# Recognition of an ABM domain by a helical minibinder

The target was an ABM domain-containing protein from Actinomycetes: MFSLIVIFKVKKGKKSAFLHAISPIVELTKSEPGNLQYQLNIDESNEENFFLFECYKDRAAYEAHTKKTYVSSFRADLDLLLLEPPIVMRGSVIDK

The starting design was an 84-residue minibinder: QLSADQAMYKAMKLAYQLRDESTPEEQKSTAADLVEVLEEMANDPEAAKFFRKMIRHFERKFKDAIEDFPEIRELVERLARRRR

In silico complex, binder last:
């Protein structure tokens, strides 16, 4: 399994536009055969921040996801909505 | 020209926007944009095929939001149908 945590710091006043851009990605990504989980969460301490938990069968499935043109369209939308680039931790499962 | 999956992304983004907008002016503008994308998808066999894969997700999320827009409902029904 290959997992990610992604943090989005959304510009003030852009929360609705962010949710409109990411909500289709949640549905489209869940339709990918290699995606195991795609969970969007709000930071309850700062409701302009959001985080994703993503899980894929393996790194190849994650890489296939990154090559979807709807992902590149979404990333272009994000450039106008975030205070800074997304913060990403990604890696393989180390538990045997 | 949008690929099939870019068109699907744009259609879903507009549908989420339409669902959440509260003024008639915003809804009318968003609905017109959604009609344009859905018409383009209806004329592209690959985009129509992709829409049919996503039809249950689309209906689950947006059926109520598009209820008052008969041109959108007609396009969604046309995209959902296979012929011959």
């Amino acid at each position: 399994m290959f997992s990610l945590i992604v943090i989005f710091k959304v510009k003030k006043g852009k929360k609705s536009a962010f949710l409109h851009a990411i909500s289709p990605i949640v549905e489209l990504t869940k339709s990918e055969p290699g995606n195991l989980q795609y969970q969007l969460n709000i930071d309850e301490s700062n409701e302009e921040n959001f985080f994703l938990f993503e899980c894929y069968k393996d790194r190849a499935a994650y890489e296939a996801h990154t090559k979807k043109t709807y992902v590149s369209s979404f990333r272009a939308d994000l450039d106008l909505l975030l205070l800074e680039p997304p913060i990403v931790m990604r890696g393989s499962v180390i538990d045997k | 020209q949008l690929s099939a999956d870019q068109a699907m992304y744009k259609a879903m983004k507009l549908a989420y926007q339409l669902r959440d907008e509260s003024t008639p002016e915003e809804q009318k503008s968003t609905a017109a944009d959604l009609v344009e994308v859905l018409e383009e998808m209806a004329n592209d066999p690959e985009a129509a095929k992709f829409f049919r894969k996503m039809i249950r997700h689309f209906e689950r999320k947006f059926k109520d939001a598009i209820e008052d827009f008969p041109e959108i409902r007609e396009l969604v029904e046309r995209l959902a149908r296979r012929r011959r």

All structures and binding effects described here were predicted by computation, and none was measured.

The binder laid its first helix across a largely helical surface. Its Tyr9 sat among target Pro24, Ile25, Leu28, Tyr70, Ser73 and Phe74, hydrogen-bonding to target Asp77 and the Ala21 backbone. Binder Asp5 and Gln6 met target Thr69, while Lys13, Tyr16, Gln17 and Asp20 gathered around target His20. The binder's third helix faced target Glu27 and Leu28.

## 1. D5H+Q6Y+Y9V

Binder Asp5 had hydrogen-bonded to target Thr69, Gln6 to target Ser73, and Tyr9 had filled the pocket around target Ile25. Following these mutations, the binder was predicted to bind far less tightly than the starting design. No reliable placement emerged. Valine was probably too short for the pocket, although the other mutations may have shared the blame.

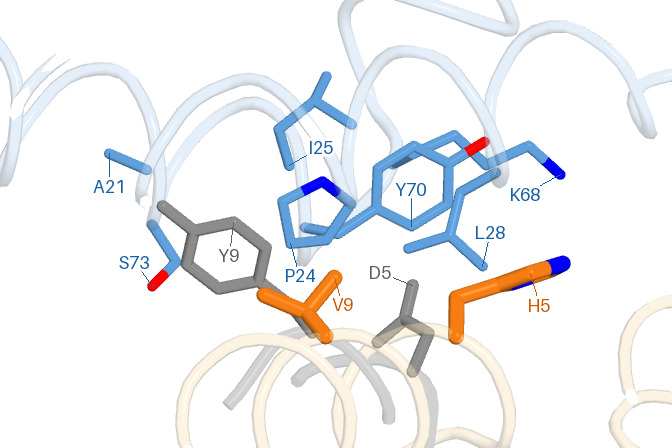
Y9V and D5H near target Ile25, Leu28 and Tyr70, with old side chains gray, new ones orange and target residues blue. Only one of the repeated predictions is pictured each time, with dashes for its possible hydrogen bonds; some don't hold up in repeat predictions, and the text doesn't count them.

## 2. M12L+K13L+Q17N

Binder Met12 had touched target Pro24, Glu27 and Leu28, Lys13 had paired with target Asp77, and Gln17 had met target His20. Given these mutations, the variant was expected to fall far short of the starting design. Its position was uncertain. Losing the lysine's salt bridge was a plausible cause, but was not tested alone.

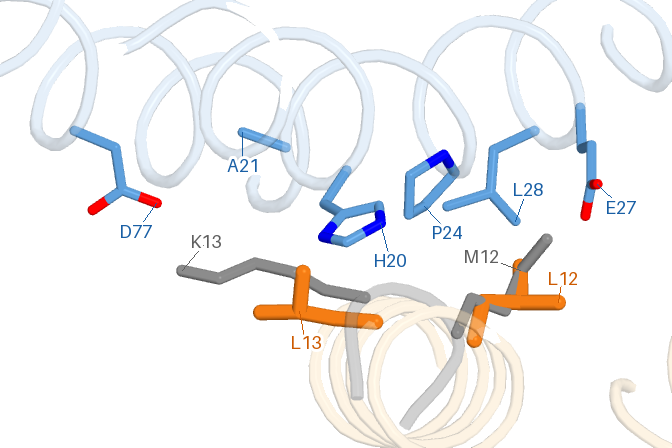
M12L and K13L beside target His20, Pro24, Leu28 and Asp77.

## 3. Y9D+K13G+F50M

Binder Tyr9 and Lys13 had both engaged target Asp77, while Phe50 had grazed target Leu28 and Tyr70. Introduced together, the mutations gave a severely compromised predicted affinity, so the starting design remained the working design. No dependable complex was modelled. Aspartate probably suited the greasy pocket poorly, and glycine could have loosened the helix.

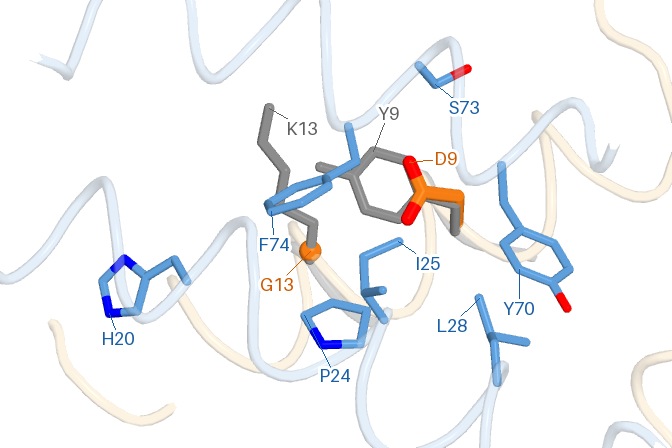
Y9D and K13G, overlaid on the earlier design's pose, near target His20, Ile25 and Phe74.

## 4. Y16F+Q17M+T23D

Binder Tyr16 had rested against target His20, Ser23 and Pro24, and Gln17 against target His20. Binder Thr23 lay in a loop without lasting target contact. Following these mutations, the binder was predicted to bind more tightly, and it became the working design.

Phe16 now met target Ser23, Pro24 and Glu27, Met17 stayed on target His20, and Asp23 remained free. Binder Met54 also reached target Ser31. Less polar side chains may have suited the target's proline and histidine rings, but no mutation could be credited individually.

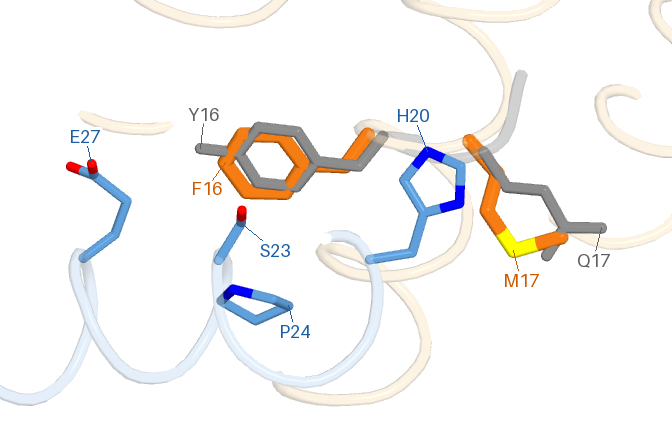
Y16F and Q17M against target His20, Ser23, Pro24 and Glu27.

## 5. Q6E+M12L

Binder Gln6 had leaned on target Thr69, and Met12 on target Pro24, Glu27 and Leu28. Given Q6E+M12L, the variant was expected to surpass the working design, and both mutations were kept.

Glu6 still touched target Thr69, while Leu12 held target Pro24 and Leu28 but left Glu27. Compact leucine may have matched that nonpolar patch better, though Glu6 could also have contributed. M12L thus seemed an unlikely sole cause of variant 2's decline.

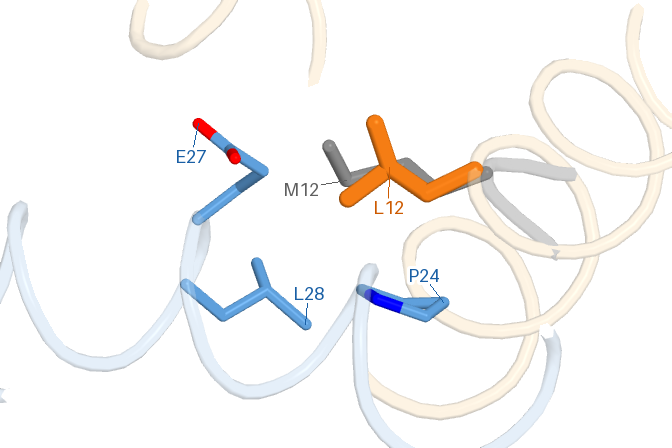
M12L beside target Pro24, Glu27 and Leu28.

## 6. D5T+H57T

Binder Asp5 had lain against target Thr69 and Tyr70, and His57 had only brushed target Glu27. Introduced into the binder, the pair compromised the computed affinity and was dropped. Thr57 made closer contact with target Glu27, but Thr5 retained only target Tyr70. Losing touch with target Thr69 may have outweighed the gain.

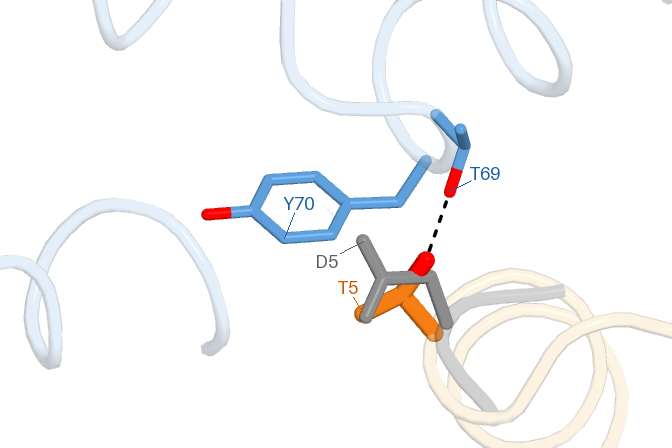
D5T beside target Thr69 and Tyr70.

## 7. D5N+Y9F+L12I

Binder Asp5 had touched target Thr69 and Tyr70, Tyr9 had bonded to target Ala21 and Asp77, and Leu12 had covered target Pro24 and Leu28. Following these conservative mutations, binding was predicted to be far weaker. The binder could not be placed reliably. Phenylalanine lacks the hydroxyl needed for Tyr9's hydrogen bonds, which suggested, without proving, that the ring alone was insufficient.

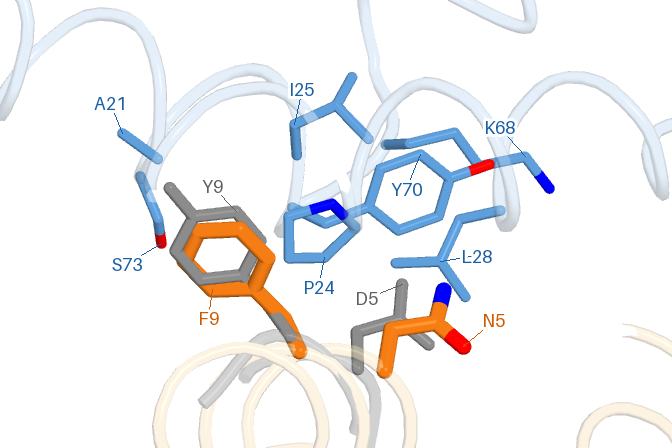
Y9F and D5N near target Ala21, Ile25, Lys68 and Tyr70.

## 8. T30L+H57M

Binder Thr30, in the second helix, had made no lasting target contact, and His57 had skimmed target Glu27. Given T30L+H57M, the variant was expected to outdo the working design, and it took over that role.

Met57 settled against target Glu27, which binder Phe16 no longer touched, while Leu30 stayed off the interface. Flexible methionine may have fitted along the glutamate's carbon chain, or leucine may have steadied the binder's fold.

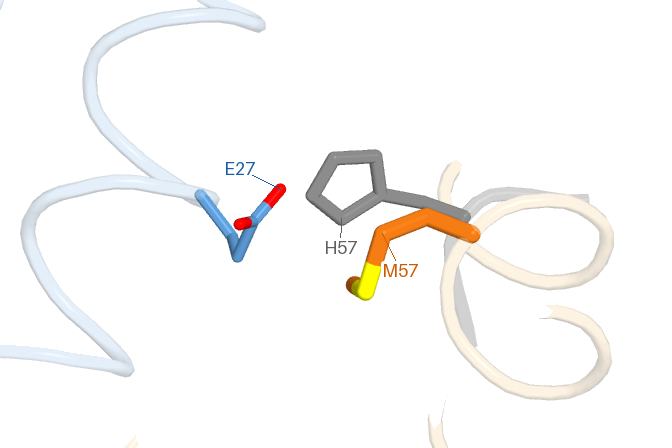
H57M beside target Glu27.

## 9. F50Y+K61Y

Binder Phe50 had rested on target Leu28 and Tyr70, and Lys61 had formed a salt bridge with target Glu27. Introduced together, the tyrosines greatly compromised the predicted affinity.

Tyr50 had no lasting target contact, Tyr61 replaced the salt bridge with a hydrogen bond, and binder Tyr9 parted from target Leu28. Both a hydroxyl at a nonpolar patch and the lost charge pairing were plausible costs.

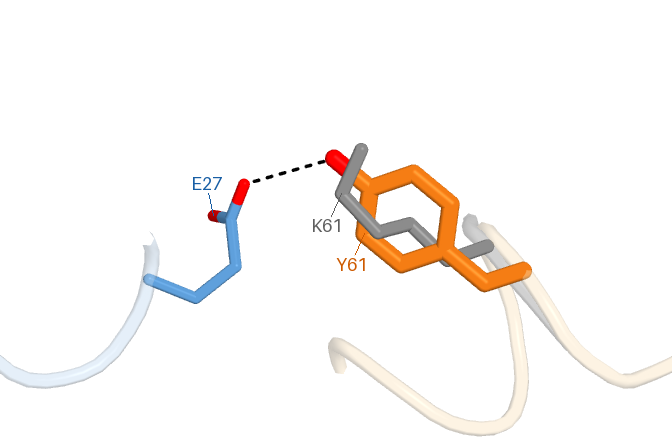
K61Y beside target Glu27.

## 10. D5E+F16W

Binder Asp5 had bonded to the backbone of target Thr69, and Phe16 had covered target Ser23 and Pro24. Following D5E+F16W, the binder was predicted to bind about as tightly as the working design, which was retained.

Glu5 kept the backbone bond and added a salt bridge to target Lys68. Trp16 reached target Glu27, while binder Lys61 lay less closely against that residue. The added contacts apparently brought little, or were offset.

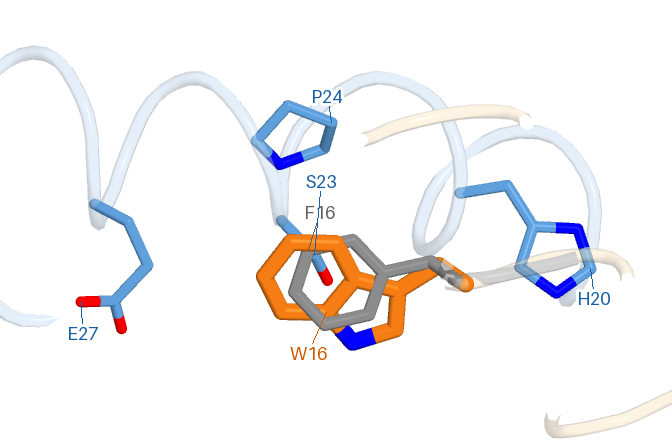
F16W near target His20, Ser23, Pro24 and Glu27.

## 11. M8L+Y9L

Binder Met8 had grazed target Leu28, beside Tyr9 in its pocket. Given M8L+Y9L, the variant was expected to fall far below the working design.

The binder shifted. Leu8 met target Leu28, but Leu9 reached only target Pro24, Leu28 and Tyr70, without hydrogen bonds. Nonpolar character alone seemed unable to replace tyrosine's reach and polar tip.

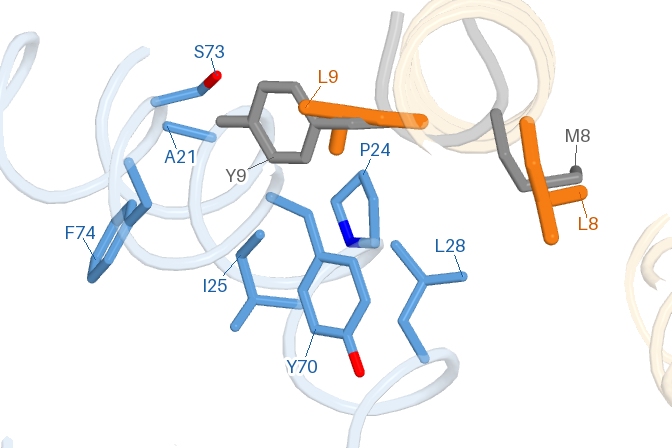
Y9L and M8L near target Pro24, Leu28, Tyr70 and Phe74.

## 12. D5F+Y9F

Binder Asp5 had hydrogen-bonded to target Thr69, and Tyr9 to target Ala21 and Asp77. Introduced into the binder, the phenylalanines gave a sharply reduced computed affinity. No trustworthy arrangement was found, perhaps because neither new side chain could supply those bonds.

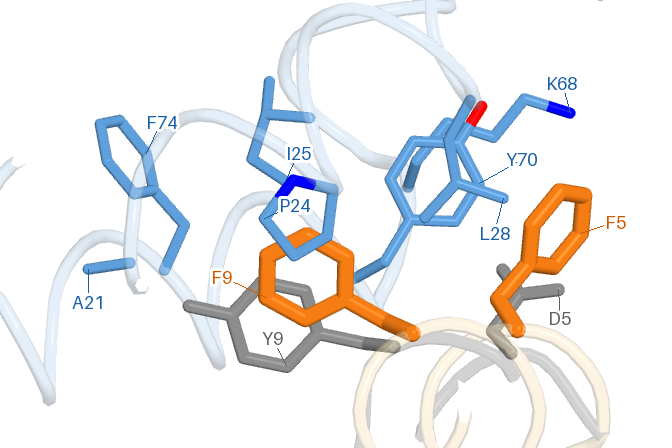
Y9F and D5F, overlaid on the earlier design's pose, near target Ala21, Lys68 and Tyr70.

## 13. L12M+M54F

Binder Leu12 had touched target Pro24 and Leu28, and Met54 had spanned target Glu27, Leu28 and Ser31. Following L12M+M54F, the binder was predicted to hold the target far less tightly.

Met12 traded target Leu28 for Glu27, and Phe54 kept only target Leu28, which binder Tyr9 and Phe50 both lost. Since Met12 had reached that leucine in earlier designs, crowding by the rigid new ring was a possible explanation.

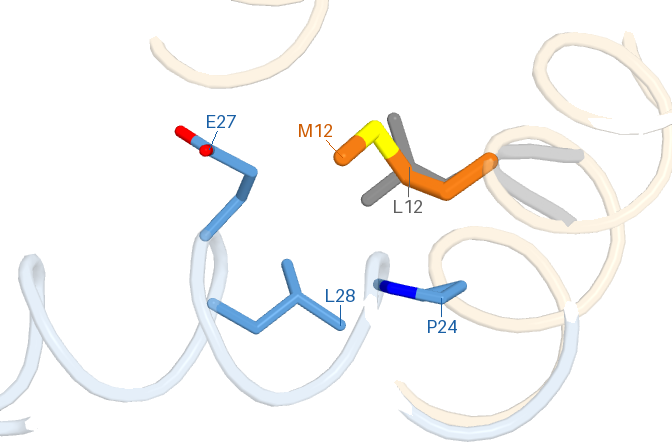
L12M beside target Pro24, Glu27 and Leu28.

## 14. Y9S+M17Q

Binder Tyr9 had occupied the pocket, and Met17 had lain on target His20. Given Y9S+M17Q, the variant was expected to fall short of the working design.

Ser9 scarcely reached the pocket walls, Gln17 stayed on target His20, and binder Lys13 lost its bridge to target Asp77. An underfilled pocket was the likely cost. The contacts did not explain why the decline was milder than with other Tyr9 replacements.

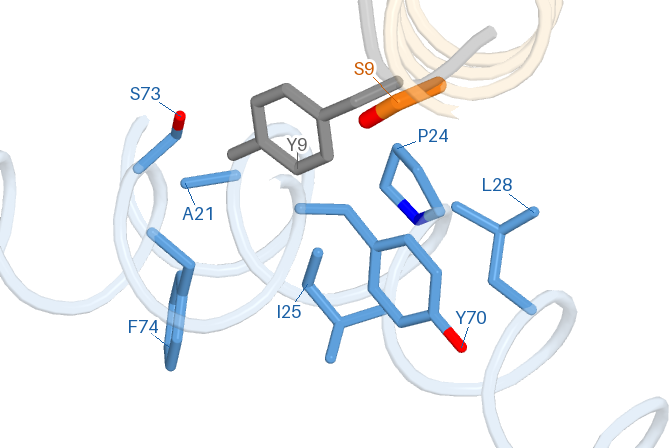
Y9S among target Pro24, Ile25, Leu28 and Tyr70.

## 15. D5N+Y9E

Binder Asp5 had engaged target Thr69 and Tyr70, and Tyr9 had reached through the pocket to target Asp77. Introduced together, these mutations left the modelled affinity badly compromised. The binding geometry was unresolved. Glutamate would presumably have been costly to bury, especially near the target's aspartate.

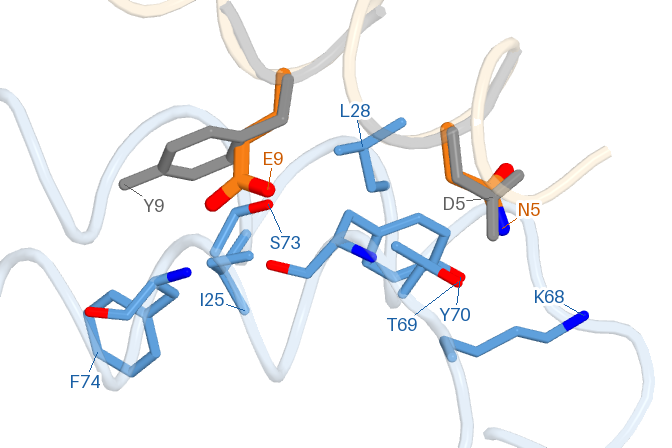
Y9E and D5N, overlaid on the earlier design's pose, near target Ile25, Thr69 and Tyr70.

## 16. K13Y+M17Y

Binder Lys13 had paired with target Asp77, and Met17 had touched target His20. Following K13Y+M17Y, the binder was predicted to bind less tightly.

Both tyrosines met target His20, but the salt bridge was gone and binder Tyr9 lost target Ser73 and Phe74. The added rings apparently could not repay the missing charge and looser pocket fit.

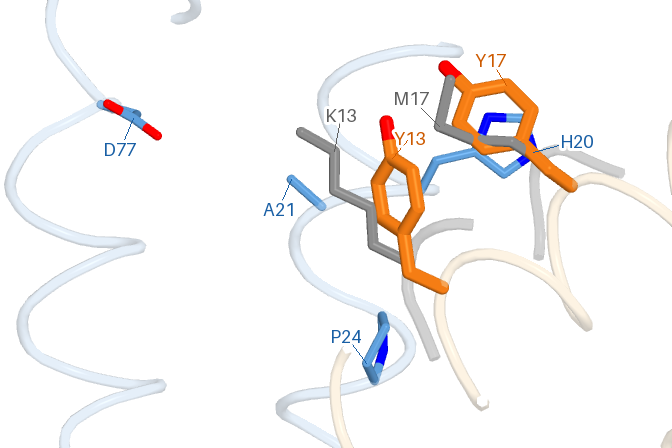
K13Y and M17Y near target His20, Ala21, Pro24 and Asp77.

## 17. Y9F+L12F

Binder Tyr9 and Leu12 had shared target Pro24 and Leu28, with the tyrosine also bonding to target Ala21 and Asp77. Given Y9F+L12F, the variant was expected to trail the working design by a wide margin. Its contacts could not be assigned with confidence. The missing hydroxyl, extra bulk at position 12, or both may have been responsible.

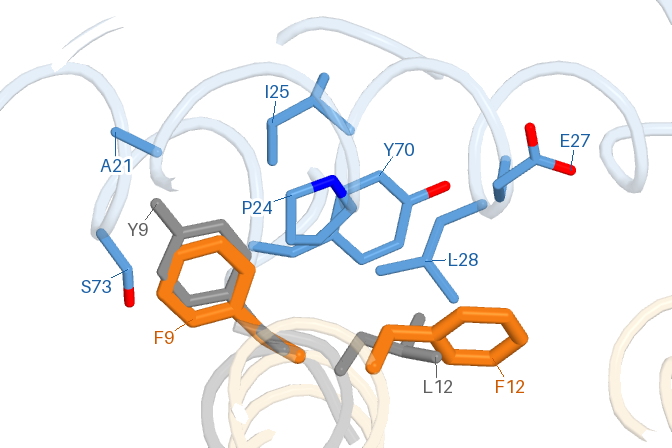
Y9F and L12F near target Ala21, Pro24, Glu27 and Leu28.

## What the target wanted from a binder

The best design was variant 8, carrying Q6E+M12L+Y16F+Q17M+T23D+T30L+H57M. Its interface was modelled confidently, and it was predicted to bind far better than the starting design.

Its sequence was: QLSADEAMYKALKLAFMLRDESDPEEQKSLAADLVEVLEEMANDPEAAKFFRKMIRMFERKFKDAIEDFPEIRELVERLARRRR

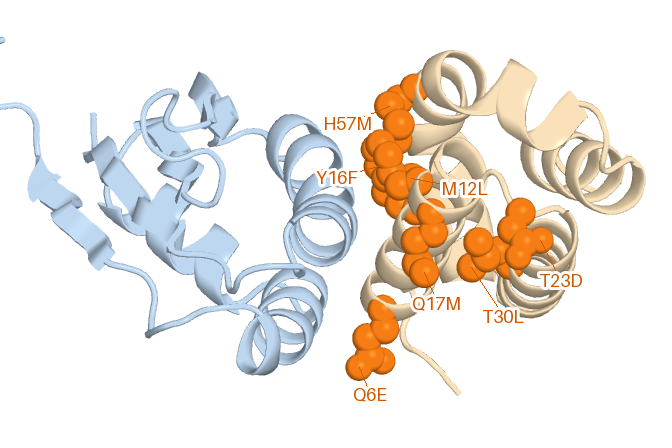
The final complex, with the target pale blue, the binder pale orange and side chains that differ from the start as orange spheres.

The predictions favored tyrosine at binder position 9, its ring in the largely nonpolar pocket and its hydroxyl bonded to target Ala21 and Asp77. Every variant that replaced it fared worse, although each carried other mutations too. They also favored lysines at 13 and 61, opposite target Asp77 and Glu27, and an acidic residue at 5 near target Thr69.

Around these anchors, the preferred designs had nonpolar side chains: Leu12 and Phe16 over target Pro24, Met17 on target His20, Phe50 against target Leu28 and Tyr70, and flexible Met54 and Met57 along target Glu27. The predictions argued against shrinking or charging binder position 9, removing its hydroxyl, giving up either lysine, or placing tyrosine at 50 or phenylalanine at 54.